# Mutating a nanobody against an archaeal winged helix-turn-helix regulator

The target is a winged helix-turn-helix transcriptional regulator from Archaea.

Target sequence: MSSFSGLPKFVTSSEVRRKLLGHLAKEAMTPTELASIEKKHISHVSRALAELKAQGLVEPVFAQSREKYYRATHHGLSLYQSVLNSPK

Starting nanobody, numbered sequentially along the chain: QVQLVESGGGSVQAGGSLRLSCAASGSTSSIDSMGWFRQAPGKEREGVAALNTRSGFTYYADSVKGRFTVSLDNAKNTVYLQMNSLKPEDTALYYCAAGNIYSFWRRRYKEYDYWGQGTQVTVSA

Predicted complex (target, then binder):
Amino acid sequence: MSSFSGLPKFVTSSEVRRKLLGHLAKEAMTPTELASIEKKHISHVSRALAELKAQGLVEPVFAQSREKYYRATHHGLSLYQSVLNSPK
Amino acid sequence: QVQLVESGGGSVQAGGSLRLSCAASGSTSSIDSMGWFRQAPGKEREGVAALNTRSGFTYYADSVKGRFTVSLDNAKNTVYLQMNSLKPEDTALYYCAAGNIYSFWRRRYKEYDYWGQGTQVTVSA
Repeated sequence: MSSFSGLPKFVTSSEVRRKLLGHLAKEAMTPTELASIEKKHISHVSRALAELKAQGLVEPVFAQSREKYYRATHHGLSLYQSVLNSPK
Repeated sequence: QVQLVESGGGSVQAGGSLRLSCAASGSTSSIDSMGWFRQAPGKEREGVAALNTRSGFTYYADSVKGRFTVSLDNAKNTVYLQMNSLKPEDTALYYCAAGNIYSFWRRRYKEYDYWGQGTQVTVSA
């Protein structure tokens, strides 16, 4: 099956995954920035980022400052926009 | 390597309009962000408008919202800044910038890897 039909629920069933993907669809952010914005421990953010990355929805990028940013992939952008049309 | 060539600067009376262009050439496939910064004499360089080239999201400084519009022509790798209802306070050297990440654009001008030489905009009362 070429599409992963459980992926929208993978995002919407976790507030952390959904909100992180939403932030990263707009701009690249570090795990520390995401933790601060969402008022979550860094470990929760790192776990959610790893889960999103494993599904190809976000990816790391490195800036000149040597900080590790994450951004949404094209697949993550497309999925997030489909989730926006069916908010929970 | 990316080169940025700005055009469209000049002098105009308050209330007038100008359109700035910035053509990007070279290895542009990795560019996630293109935008406009400005610097008036004695002031810090500030972000004016920016566009996330992957997602289409745009941001504007509060001082230009509703008056300025940033847009992208992907076929020409050119970003535009349409400036309407210009005020003397908009007088500055305007820089085009591009980078491989799009992140808190107004605070992170150091994350932009490529810069044009700037084009002067002068708005007389």

Every structure and binding outcome here is a computational prediction, and none has been measured.

Round 1. The nanobody gets threonine in place of Phe104 and arginine in place of Trp105, both in CDR3. Phe104 hydrogen-bonds through its backbone to the target's Glu27, which Trp105 only grazes. In silico, affinity improves over the starting design, and this variant becomes the incumbent. Thr104 keeps the backbone bond and adds packing and a side-chain hydrogen bond to Glu27, while Arg105 rests on the target's Ile37. Elsewhere, the nanobody's Arg106 gains a salt bridge to the target's Glu67, and its Arg108 lets go of the target's Glu33 and Tyr69. A hydroxyl plausibly suits glutamate, though either mutation could be responsible.

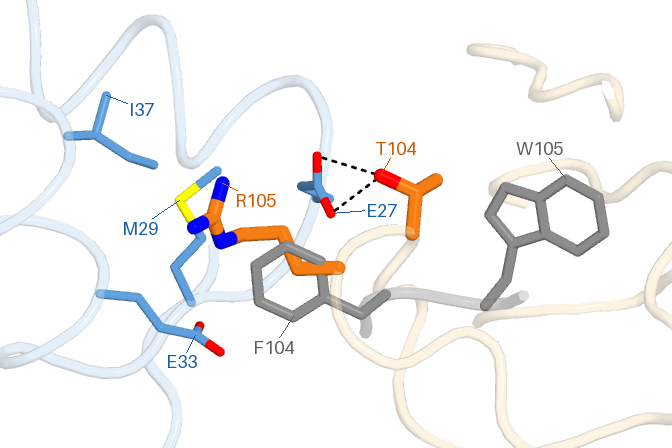
Thr104 and Arg105 near target Glu27, Met29, Glu33 and Ile37, with the old binder laid onto the new pose (old side chains gray, new orange, target blue). Throughout, dashed lines are the polar contacts of just the one model drawn; the text follows the consensus of the predictions, so the two can differ.

Round 2. CDR3 takes serine in place of Gly99, arginine in place of Asn100 and tryptophan in place of Tyr112. Gly99 has no stable contact, Asn100 hydrogen-bonds to the backbone of the target's Phe62, and Tyr112 brushes the target's Gln64. Next to the incumbent, the variant is predicted to bind worse, and it is dropped. No reliable pose emerges. Losing the asparagine's bond is one possible cause.

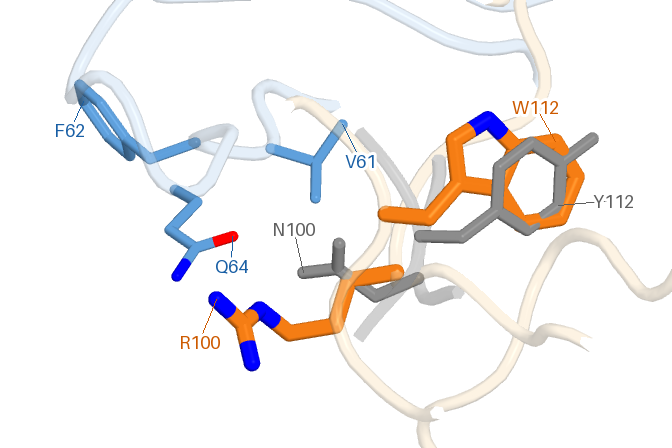
Arginine at 100 and tryptophan at 112, with target Val61, Phe62 and Gln64.

Round 3. The mutation is threonine in place of Asp32, a CDR1 residue that packs against the target's Arg71 and forms a salt bridge with it. The predicted consequence for complex formation is a large loss, so Asp32 stays. The model cannot place the variant with confidence, probably because neutral threonine cannot supply the charge pairing.

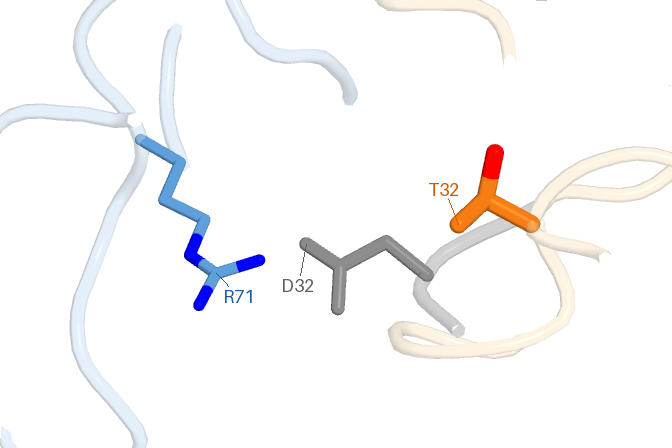
Threonine at 32, with target Arg71.

Round 4. CDR1 receives isoleucine in place of Thr28 and alanine in place of Ser33, and CDR3 receives serine in place of Gly99. None of the old residues steadily touches the target. Computed affinity rises sharply, and all three mutations join the incumbent. The new residues make no steady contact either. The nanobody's Arg106 now packs on the target's Tyr69 and gives up its Glu67 salt bridge, while its Arg105 leaves the target's Ile37. The contacts do not clearly explain the gain, which may reflect a change in loop shape.

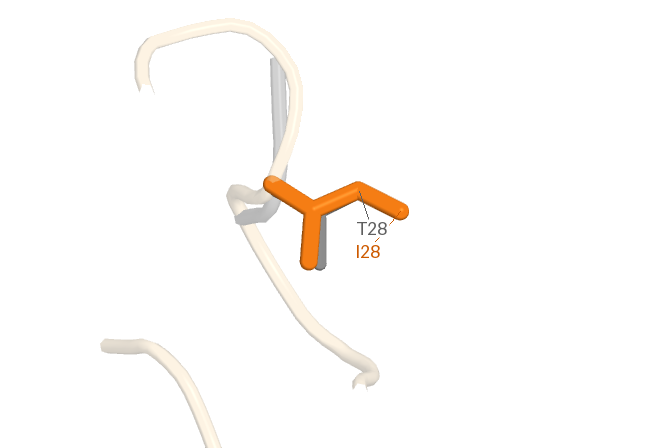
Isoleucine at 28, with no target residue near enough to draw.

Round 5. CDR3 gets lysine in place of Ser103, glutamine in place of Arg106 and phenylalanine in place of Asp113. On the target, Ser103 skims Glu27 and Ala28, Arg106 packs on and hydrogen-bonds to Tyr69, and Asp113 leans on Gln64. Against the incumbent, the variant is expected to bind far worse and is set aside. Its pose is uncertain. Disrupting the Tyr69 contact may contribute, but the three effects cannot be separated.

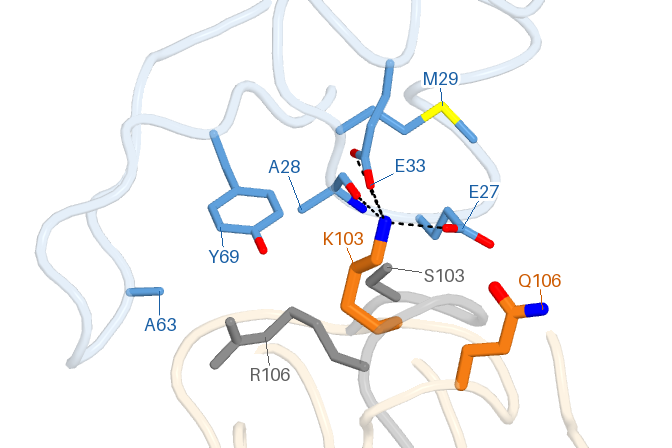
Lysine at 103 and glutamine at 106, with target residues including Glu27, Ala28 and Tyr69.

Round 6. This variant has arginine in place of Asn100, glycine in place of Arg105 and tryptophan in place of Tyr112. Asn100 bonds to the target's Phe62 backbone, Arg105 now packs on the target's Glu33, and Tyr112 has no steady partner. The modelled result is a large loss, and the incumbent holds. Arg100 only grazes the target's Gln64, Gly105 only grazes its Glu27, and Trp112 makes no lasting contact. The nanobody's Thr104 and Arg106 also lose packing. Its Arg108 regains the target's Glu33 and Tyr69, apparently too little to compensate.

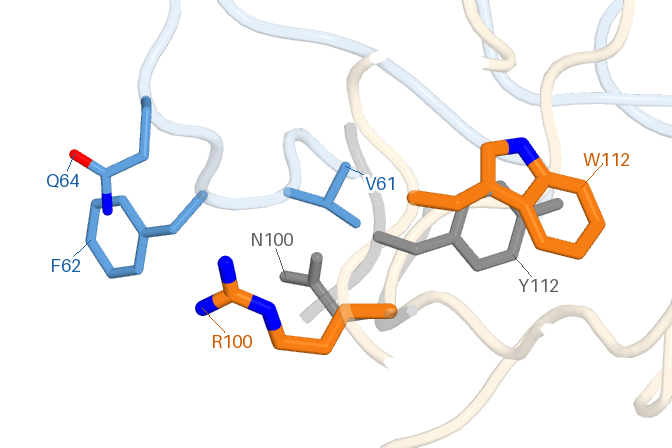
Arginine at 100 and tryptophan at 112, near target Val61, Phe62 and Gln64.

Round 7. The mutations are isoleucine in place of Arg54, in CDR2, and methionine in place of Ser103. Arg54 hydrogen-bonds to the backbone of the target's Ala72 while sitting near the like-charged Arg71, and Ser103 has only glancing contacts. In silico, affinity falls steeply, and neither mutation is kept. No dependable pose is found. Isoleucine removes the like charge, but its side chain cannot hydrogen-bond, which may matter more.

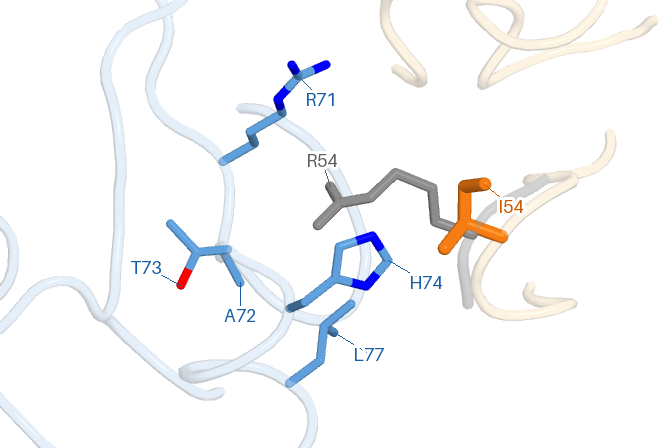
Isoleucine at 54, with target Arg71, Ala72 and His74.

Round 8. The nanobody takes asparagine in place of Phe57, aspartate in place of Asn100 and serine in place of Ile101. On the target, Phe57 of CDR2 packs on Lys26, Asn100 bonds to Phe62, and Ile101 nestles against Val61, Ala63 and Tyr69. Next to the incumbent, predicted binding is much weaker, so the variant is discarded. It has no trustworthy pose. Making two hydrophobic side chains smaller and polar probably strips away useful packing.

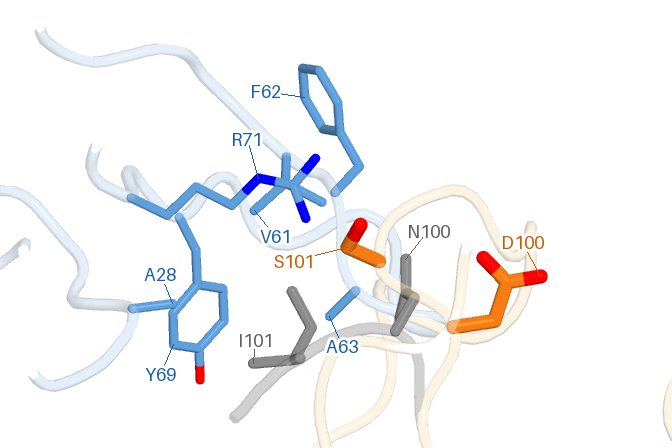
Aspartate at 100 and serine at 101, laid onto the earlier pose, with target Val61, Phe62, Ala63 and Tyr69.

Round 9. Here it is tyrosine in place of Phe57 and glycine in place of Arg105, which pack on the target's Lys26 and Glu33 respectively. Complex formation suffers a large predicted loss, leaving the incumbent unchanged. Tyr57 still packs on Lys26, but Gly105 has no steady contact. The nanobody's Arg106 stops packing on the target's Tyr69, though its Glu111 gains a hydrogen bond there. Glycine, shared with round 6, is the likelier cause, since it removes a side chain and may loosen the loop.

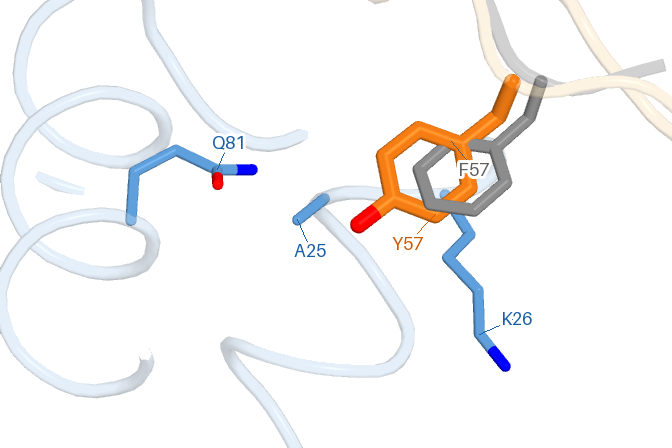
Tyrosine at 57, with target Ala25, Lys26 and Gln81.

Round 10. CDR2 gets tryptophan in place of Asn52, which hydrogen-bonds to the backbone of the target's Lys26. Computed affinity drops far below the incumbent's, and Asn52 is retained. The variant settles into no convincing pose. A bulky ring probably cannot fit where the small amide makes its bond.

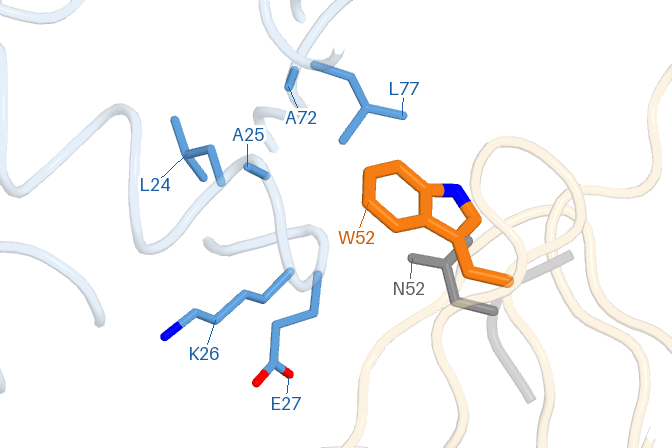
Tryptophan at 52, with target residues including Ala25, Lys26 and Glu27.

Round 11. The variant carries glutamate in place of Asp32, arginine in place of Asn52 and tyrosine in place of Arg54. The old residues bond to the target's Arg71, Lys26 and Ala72 respectively. It is predicted to bind far worse than the incumbent and goes no further. Its placement is unresolved. Glutamate preserves the charge, but reshaping three polar contacts together probably spoils their fit.

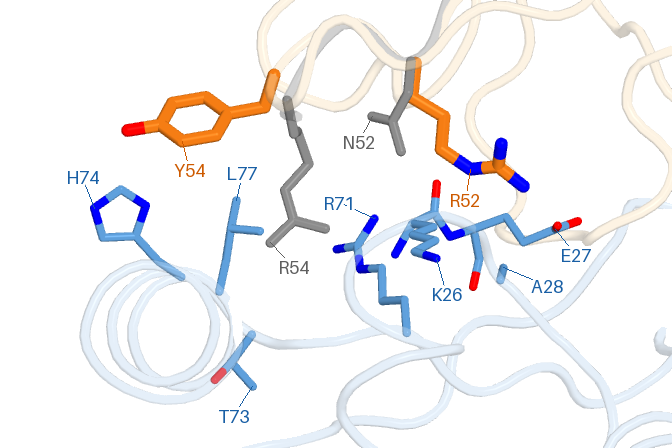
Arginine at 52 and tyrosine at 54, laid onto the earlier pose, with target Lys26, Arg71 and His74.

Round 12. The single mutation is tryptophan in place of Tyr112, which has no steady contact with the target. The predicted effect on complex formation is a gain, making this the incumbent. Trp112 has no steady contact either, so the interface offers no explanation, though the larger ring might support CDR3. The losses in rounds 2 and 6 therefore probably came from the accompanying mutations.

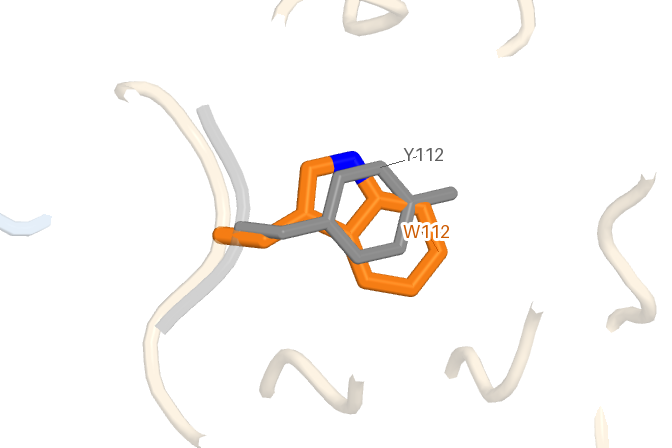
Tryptophan at 112, with no target residue close enough to show.

Round 13. The nanobody gets glycine in place of Asp32, the partner of the target's Arg71, and isoleucine in place of Thr104, which hydrogen-bonds to and packs on the target's Glu27. In silico, affinity declines heavily, and both are rejected. Gly32 hardly reaches Arg71, and Ile104 keeps the packing and backbone bond but lacks the side-chain bond. The nanobody's Arg54 trades the target's Ala72 for Glu59 and His74. Either missing polar contact could account for the loss.

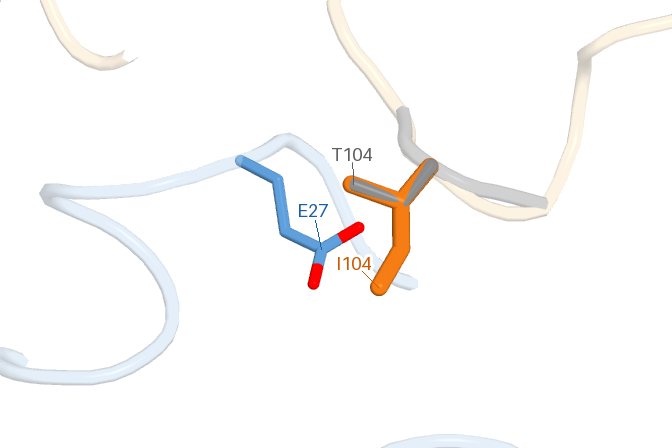
Isoleucine at 104, with target Glu27.

Round 14. Phenylalanine in place of Thr104 restores the starting residue at the contact with the target's Glu27. Next to the incumbent, this variant is expected to bind far worse, so threonine stays. Phe104 retains the backbone bond and packing, losing just the side-chain hydrogen bond. With one mutation isolated, this is good evidence that the small hydroxyl-bearing residue matters.

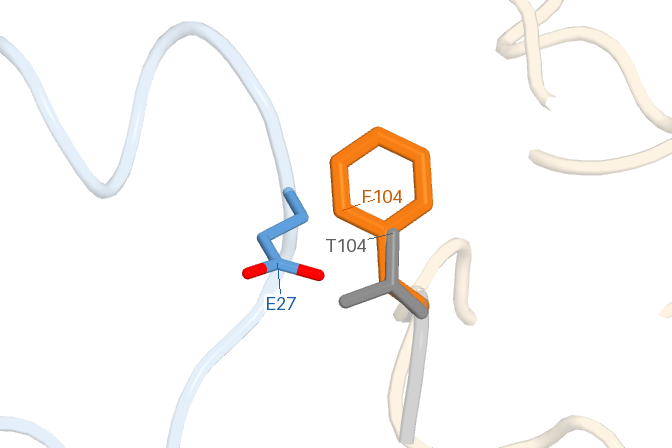
Phenylalanine at 104, with target Glu27.

Round 15. This round tests tyrosine in place of Arg54, which bonds to the target's Ala72 backbone beside Arg71. The modelled consequence is a large loss, and Arg54 remains. Tyr54 packs on the target's Arg71, Thr73, His74 and Leu77 and bonds to the His74 backbone. Broader contact and the removal of a like charge would normally look attractive, so the lost Ala72 bond may be especially valuable.

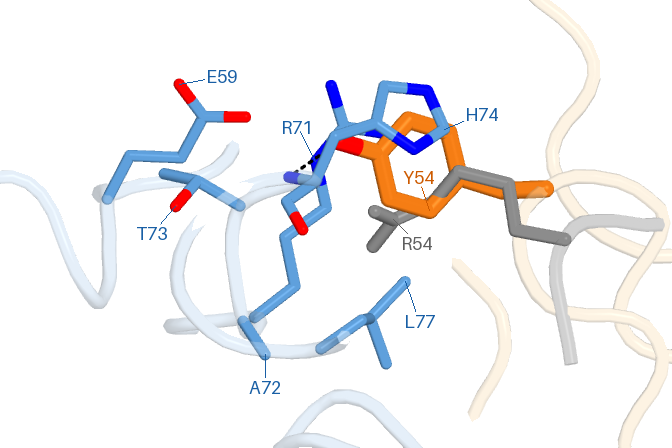
Tyrosine at 54, with target Arg71, Ala72, Thr73, His74 and Leu77.

Round 16. CDR1 takes tyrosine in place of Asp32, the salt-bridge partner of the target's Arg71. Computed affinity falls well below the incumbent's, and the mutation is dropped. No reliable pose results. Aromatic rings can stack on arginine, but this site seems to want a short, negatively charged side chain.

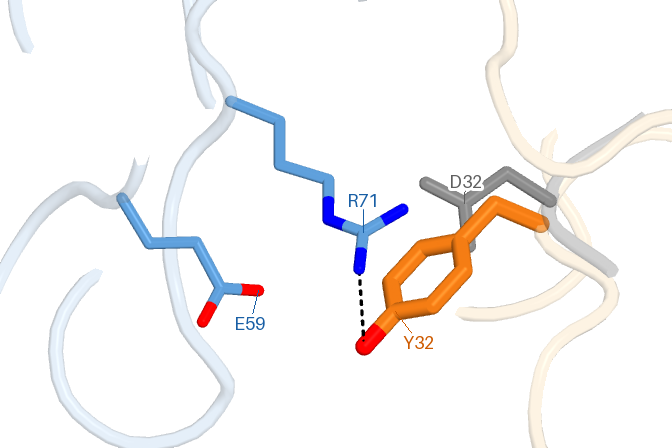
Tyrosine at 32, with target Glu59 and Arg71.

Round 17. The mutations are asparagine in place of Arg54, alanine in place of Tyr102 and lysine in place of Arg105. On the target, Arg54 bonds to Ala72 and Arg105 packs on Glu33, while Tyr102 packs on Lys26 and Glu27 and pairs backbone to backbone with Ala28. Predicted binding is far weaker than the incumbent's, so none is adopted. The pose is uncertain. Losing the tyrosine ring or the reach of Arg54 could each be costly.

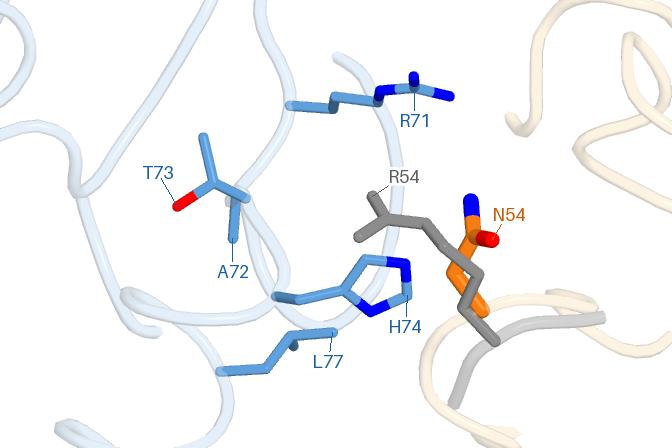
Asparagine at 54, with target Arg71, Ala72 and His74.

Round 18. CDR3 receives phenylalanine in place of Asp113, which now only brushes the target's Gln64. The predicted result is a large loss, and the incumbent stands. Phe113 packs on Gln64, and the nanobody's Arg105 gains a salt bridge to the target's Glu33, but its Arg106 stops packing on the target's Tyr69. That packing also vanishes in rounds 6 and 9, suggesting that it matters.

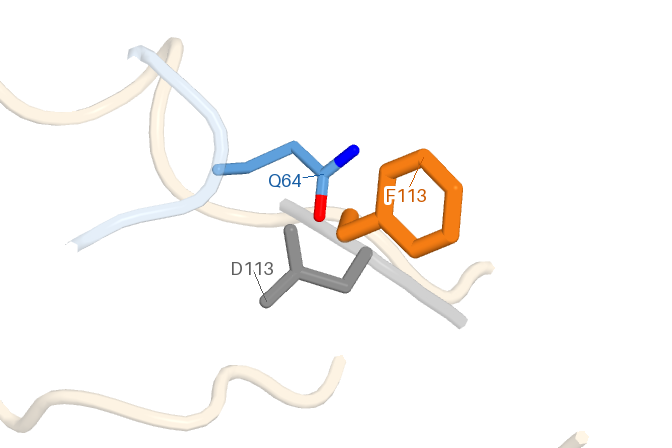
Phenylalanine at 113, with target Gln64.

The best design is the round 12 variant, carrying Ile28, Ala33, Ser99, Thr104, Arg105 and Trp112. It has a confidently modelled interface and is predicted to bind far better than the starting nanobody.

Final sequence: QVQLVESGGGSVQAGGSLRLSCAASGSISSIDAMGWFRQAPGKEREGVAALNTRSGFTYYADSVKGRFTVSLDNAKNTVYLQMNSLKPEDTALYYCAASNIYSTRRRRYKEWDYWGQGTQVTVSA

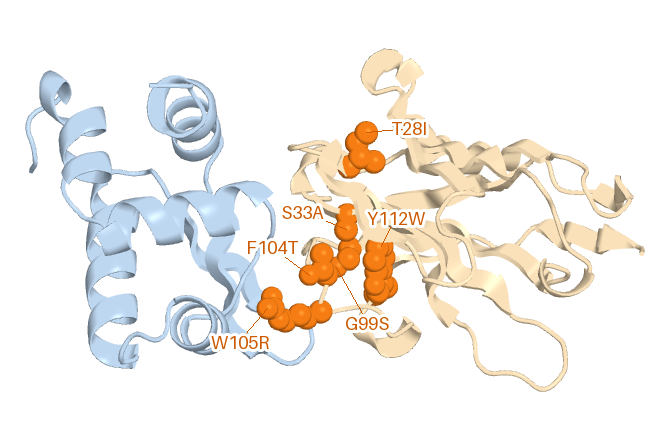
The whole final complex, with the target pale blue, the binder pale orange and the mutated side chains as orange spheres.

So what does this target want? The predictions favor a binder with aspartate at 32 facing the target's Arg71, threonine at 104 bonding to its Glu27, and asparagine at 52 and arginine at 54 reaching the backbones of its Lys26 and Ala72. Single mutations support each of these.

With less certainty, since they change only in combinations, the predictions favor keeping the binder's Asn100 against the target's Phe62 backbone, hydrophobic Ile101 on Val61, Ala63 and Tyr69, and aromatic Phe57 and Tyr102 around Lys26. They likewise favor arginines at binder positions 105 and 106, packed on the target's Glu33 and Tyr69. Residues without steady contact count too, as the binder's Trp112 and its combined Ile28, Ala33 and Ser99 suggest.

The predictions argue against neutralizing the binder's Asp32, putting glycine at 105, or trying the bulky aromatics tested at 52, 54, 104 and 113. Here, extra packing does not appear to make up for a lost, well-placed polar bond.